The target is a DUF3568 domain-containing protein from Mesorhizobium, or possibly one domain of it: MISKIFVAAAASLLAVSTANAQSCQKNFKVVGVPSITAVSYKSSGVLPKTDAKKALDNAHRAMLAEGFENIKVDKAMGSLTAKQETSGSGREQTLRVVVRKSGKGSRIDVVFMVQAGQIAPEDVTRDSICRLIADAAG

The starting design is a 63-residue minibinder: MFRKKFKDEPIEEIYIRYGKKGFLVLDFIPSKNVKTPEDLKKAIEEAERILEEAKENRKKYLA

Modelled complex:
């Protein structure tokens, strides 16, 4: 049956994406009052097949592809810190990524910080953080 | 990258950055005639409306 074949293929793709997305989506937290205070958007994931060094390199590459600039890399601490500027406003956002060993794989934590008076939509920001975590897996 | 100035609106100026992986940020300057908390609420609502349009029109705002 053509419909059964499509369902099986979709379930396989969704299972891979959904497993990563569910963990990251579940871990997503917002700290602050949007538009009023500085706001931190954070989440995390476990990357069981990606060691910490590779996850950091992959995350670094993903941050460059996003257009983040002035990325500060600390390989000893497993961290990346980058800044993004809003189209000439002069007010930056900060992205921080920390990768740690976790068994044979790694754990990644991501924080995206906006300044008071800036607005980042929760749904887009959550999806973007979770895409970065998926990219870190390779 | 997007910057726009307004006249006779609750917002004087907006800036939008939509990253290639989807990080979207709007920054705005309220109009000078925004003086009360109710005025600010209207400005934020308008900024949120523009942000919803930006979510649907990624190509226009892509960094």

The site includes two target loops, around T86 and I119, and a hydrophobic patch of F68, F112 and I129, bordered by E66 and S128. The binder lays its third strand across this surface, with its second strand beside target T86 and its helix over target P121. All structures and binding effects here are computed; none is measured.

## Mutant D27V

Q: The claim is that D27V, in the binder's third strand, improves predicted binding. Agree or disagree?

A: Agree, it is predicted to bind far better and becomes the running best. Aspartate hydrogen-bonds to target S89 and Q118 and forms a salt bridge with R91. Valine gives these up and rests against target T86, S87 and Q118, while binder F28 gains a backbone hydrogen bond with target G117. Valine's branched side chain favors strands, so it may steady this backbone pairing.

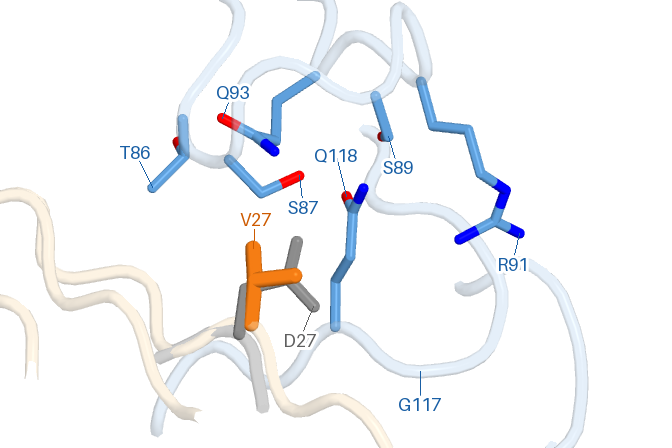
D27V near target T86, S87, R91 and Q118, with the old side chain gray, the new one orange and target residues blue. Each close-up shows one of several predicted models, with close polar atoms joined by dashes; some don't hold up in repeat predictions, and the text doesn't count them.

## Mutant V27N

Q: Weaker or stronger: the binder with V27N?

A: Much weaker, by prediction, so V27 stays. Asparagine still meets target T86 and Q118 but loses S87. Like aspartate, it is polar and a poor strand former, which suggests that removing the charge is not enough.

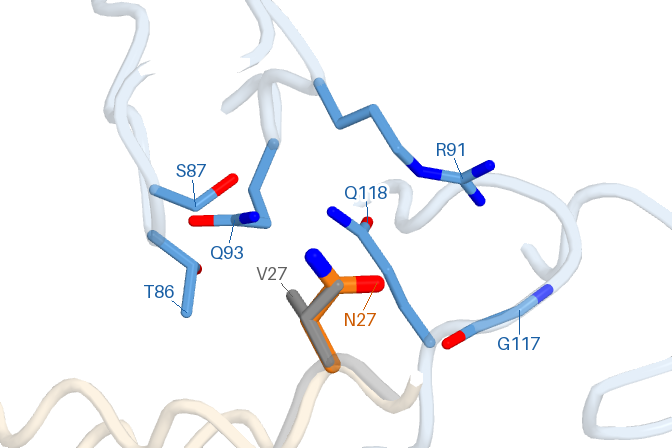
V27N beside target T86, S87 and Q118.

## Mutant E48D

Q: How does E48D, in the binder's helix, affect affinity?

A: Predicted affinity falls sharply. Glutamate only grazes target S35 and I119, and aspartate only I119. Farther off, binder K20 loses its hold on target E66. The local contacts do not explain so large a loss, though aspartate's lower helix propensity may contribute.

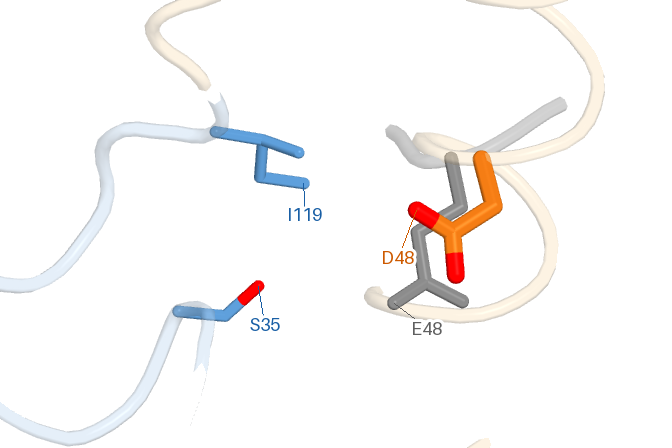
E48D with target S35 and I119.

## Mutant Y15S

Q: Suppose someone says Y15S, in the second strand, beats the running best. Do you agree?

A: Disagree; it is predicted to bind worse. Tyrosine leans on target S87, while serine touches both T86 and S87. Reaching another neighbor may not make up for losing a broad ring that suits a strand.

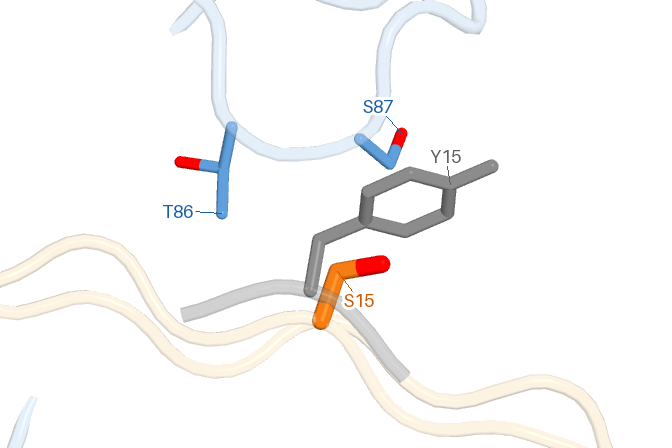
Y15S beside target T86 and S87.

## Mutant Y15N

Q: Is the binder weaker or stronger with Y15N?

A: Far weaker in the model. Asparagine keeps the contact with target S87, so that contact alone cannot explain the preference for tyrosine. Poorer support for the binder's sheet is a possible cause.

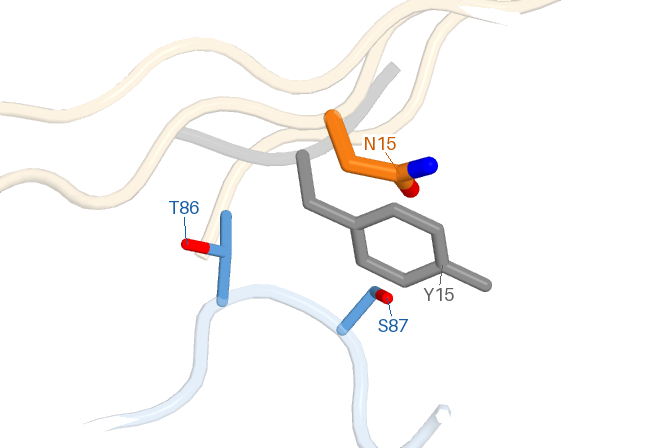
Y15N with target T86 and S87.

## Mutant Y15E

Q: What does Y15E do to affinity?

A: Computed affinity drops steeply, and Y15 stays. Glutamate trades tyrosine's packing for a hydrogen bond to the backbone of target S87. As with serine and asparagine, binder K20 loses its backbone pairing with target E66 and binder G22 takes it up, hinting that tyrosine helps seat the sheet.

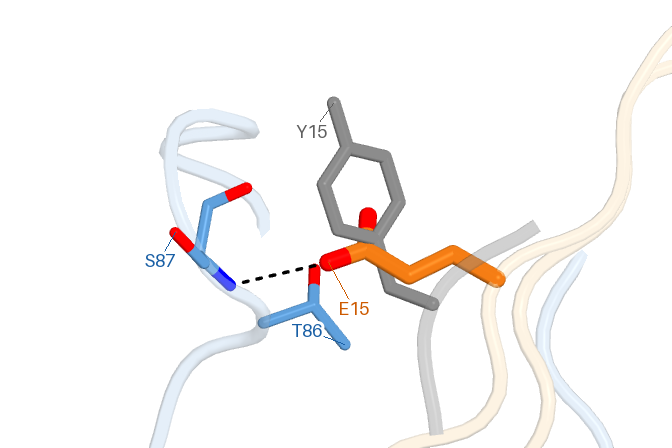
Y15E next to target T86 and S87.

## Mutant G22H

Q: G22H, at the start of the third strand, is claimed to improve predicted binding. Agree or disagree?

A: Disagree; modelled binding is far worse. The glycine backbone hydrogen-bonds to target E66 and S128, whereas histidine finds no lasting contact and the binder shifts. This close approach probably leaves no room for a bulky side chain.

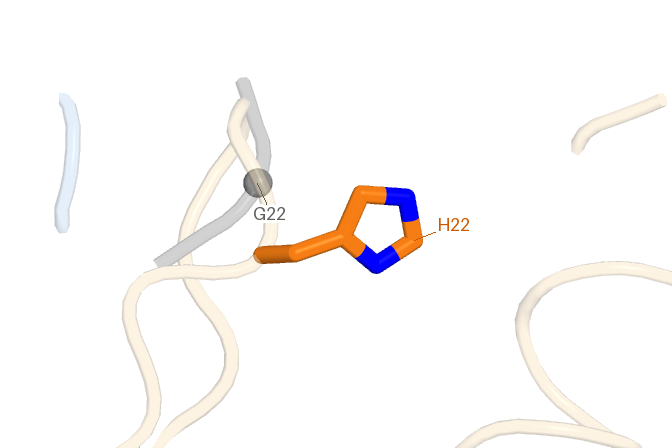
G22H, with the old binder overlaid on the new pose and no target residue near enough to draw.

## Mutant F23L

Q: Weaker or stronger: F23L, one step along the strand?

A: Much weaker, as computed. Phenylalanine nestles among target E66, F68, L95, F112, S128 and I129. Leucine retains only a backbone hydrogen bond to S128, and the pose moves. Hydrophobicity alone seems insufficient, as this pocket appears to need the large, flat ring.

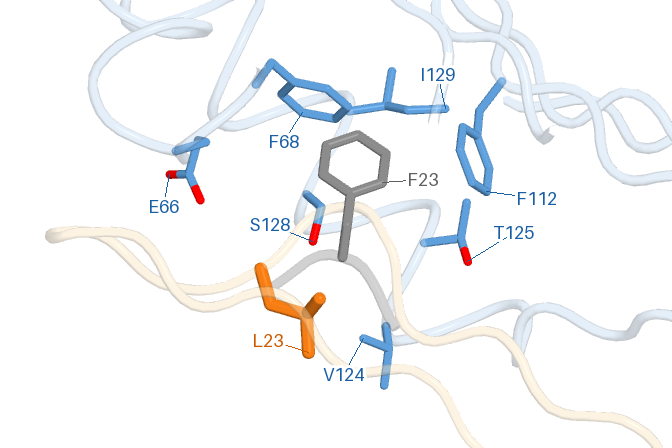
F23L with target E66, F68, F112, S128 and I129.

## Mutant K21R

Q: How does affinity respond to K21R, in the loop before the third strand?

A: Predicted affinity increases, and the running best now carries D27V and K21R. Both side chains lie against target A65 and E66. Arginine loses a backbone hydrogen bond to target R131 and sits near its positive charge, but adds a salt bridge with target D135. That bridge, helped by arginine's longer reach, plausibly outweighs the costs.

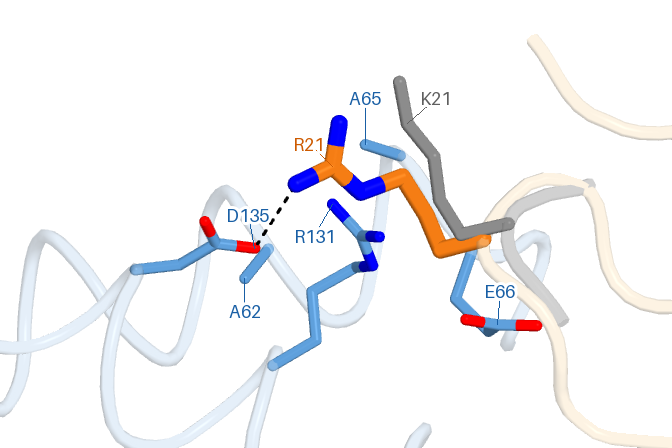
K21R among target A65, E66, R131 and D135.

## Mutant V27E

Q: Would you agree that V27E improves on the running best?

A: Disagree; it is expected to bind worse. Glutamate keeps valine's contacts with target T86 and Q118, hydrogen-bonds to S87 and Q118, and forms a salt bridge with R91. These bonds may not repay the cost of shedding water and losing valine's strand preference.

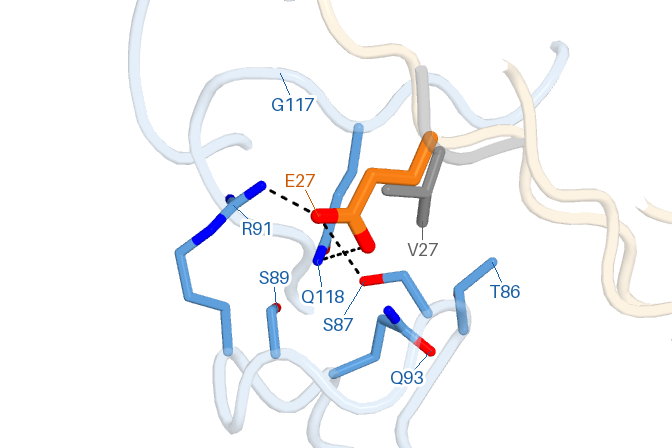
V27E near target T86, S87, R91 and Q118.

## Mutant F28Y

Q: Does F28Y, in the third strand, make binding weaker or stronger?

A: Far weaker, by prediction. Phenylalanine fits against target S35, G117 and I119 and pairs its backbone with G117. The mutant cannot be placed reliably, so its contacts are unknown. The added hydroxyl may be hard to accommodate.

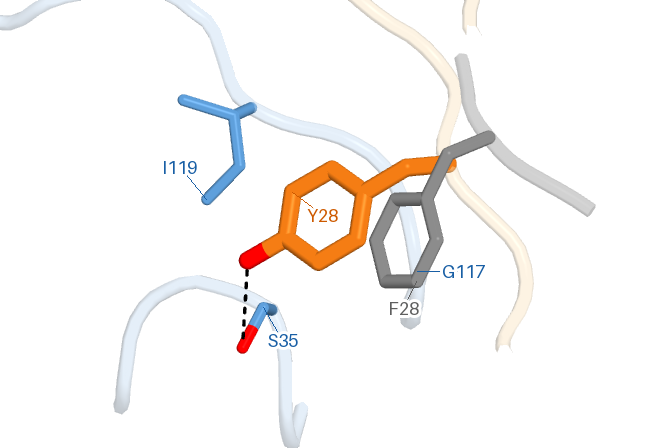
F28Y with target S35, G117 and I119.

## Mutant R17L

Q: What is the effect on affinity of R17L, in the second strand?

A: Modelled affinity decreases. Arginine lies along target Q84 and hydrogen-bonds to the backbone of E85, while leucine touches T86 instead. This stretch of target probably prefers a long side chain that can donate a hydrogen bond.

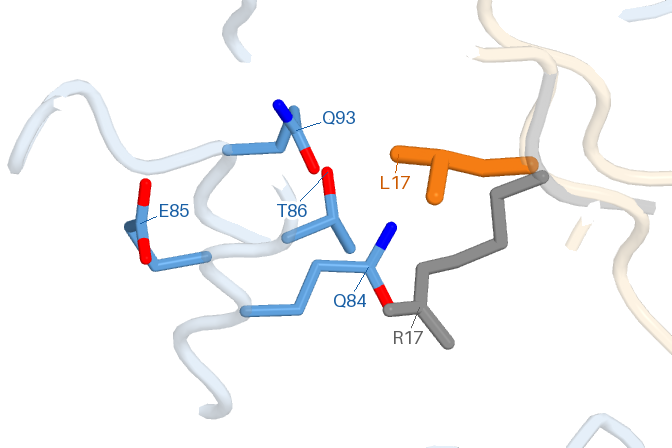
R17L beside target Q84, E85 and T86.

## Mutant F23H

Q: The claim is that F23H gives a better predicted binder. Agree or disagree?

A: Disagree; the prediction is far worse. The binder adopts another pose, in which histidine hydrogen-bonds to target E66 and D135 and touches R131 and L132. Phenylalanine's contacts with target F68, L95, F112 and I129 vanish. A smaller, polar ring seems ill suited to that oily pocket.

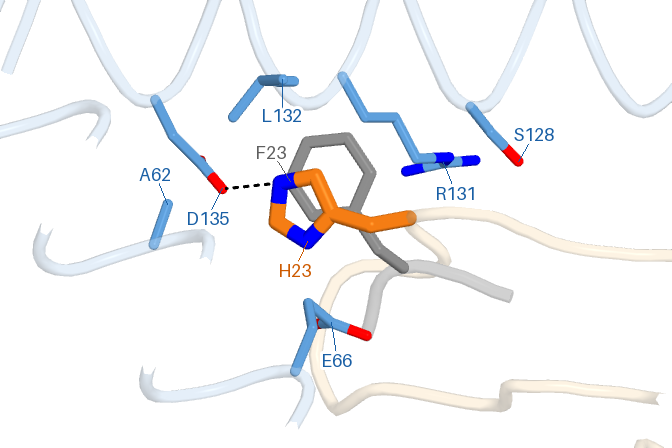
F23H near target E66, R131, L132 and D135, with the old binder overlaid on the new pose.

## Mutant L51K

Q: Weaker or stronger: the binder with L51K in its helix?

A: Much weaker in the model. Leucine covers target I119 and P121. Lysine keeps P121 but leaves I119 for V124 and a salt bridge with D123, while binder F28 loses its backbone bond to target G117. The charge pair apparently cannot replace the hydrophobic fit.

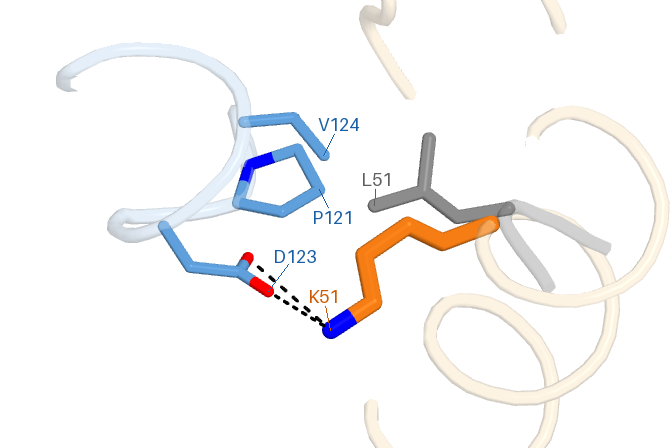
L51K near target P121, D123 and V124, with the old binder overlaid on the new pose.

## Mutant L51F

Q: How does L51F change affinity?

A: Predicted affinity falls greatly. Phenylalanine keeps target I119 and P121 and adds A120, so the contacts do not explain the loss. Together with lysine, it suggests that leucine's shape matters as well as its hydrophobicity.

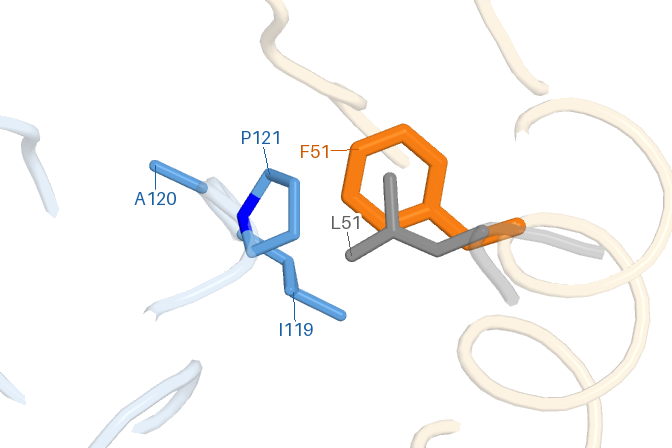
L51F against target I119, A120 and P121.

## Mutant R58F

Q: Do you agree that R58F, late in the helix, outdoes the running best?

A: Disagree; computed binding is far worse. Arginine rests on target V124, but the mutant has no dependable placement to compare. A rigid, nonpolar ring may suit this edge of the interface poorly.

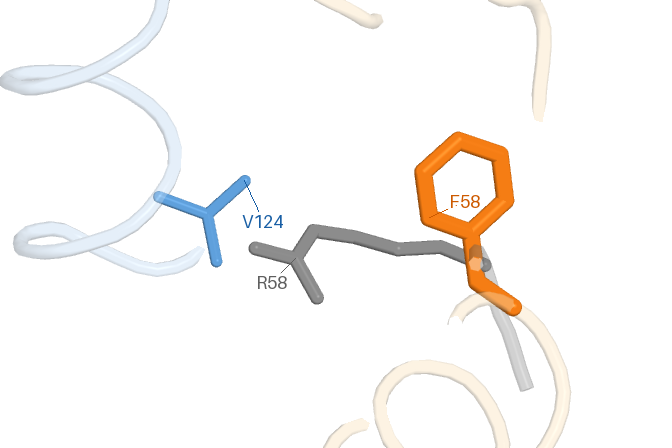
R58F near target V124, with the mutant overlaid on the earlier design's pose.

## What the target wants

The best design overall carries D27V and K21R and is predicted to bind far better than the start: MFRKKFKDEPIEEIYIRYGKRGFLVLVFIPSKNVKTPEDLKKAIEEAERILEEAKENRKKYLA

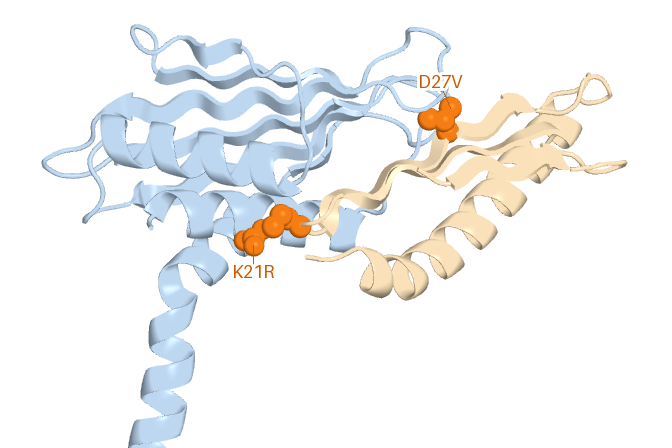
The final complex, with the target pale blue, the binder pale orange and the D27V and K21R side chains as orange spheres.

The predictions favor an interface built on the binder's third strand: glycine at 22 for a close backbone approach, phenylalanine at 23 for the hydrophobic pocket, strand-forming valine at 27, and phenylalanine at 28 beside target G117 and I119.

Around that strand, they favor binder R21 reaching target D135, binder R17 bonding to the target backbone, and binder L51 covering target I119 and P121. Binder Y15, E48 and R58 are also worth keeping, although their contacts look modest.

They disfavor bulk at binder position 22, smaller side chains at 23, polar ones at 27, an added hydroxyl at 28, smaller polar replacements at 15, and lysine or phenylalanine at 51. A new hydrogen bond or salt bridge is a poor predicted trade here when it displaces a well-fitting hydrophobic side chain.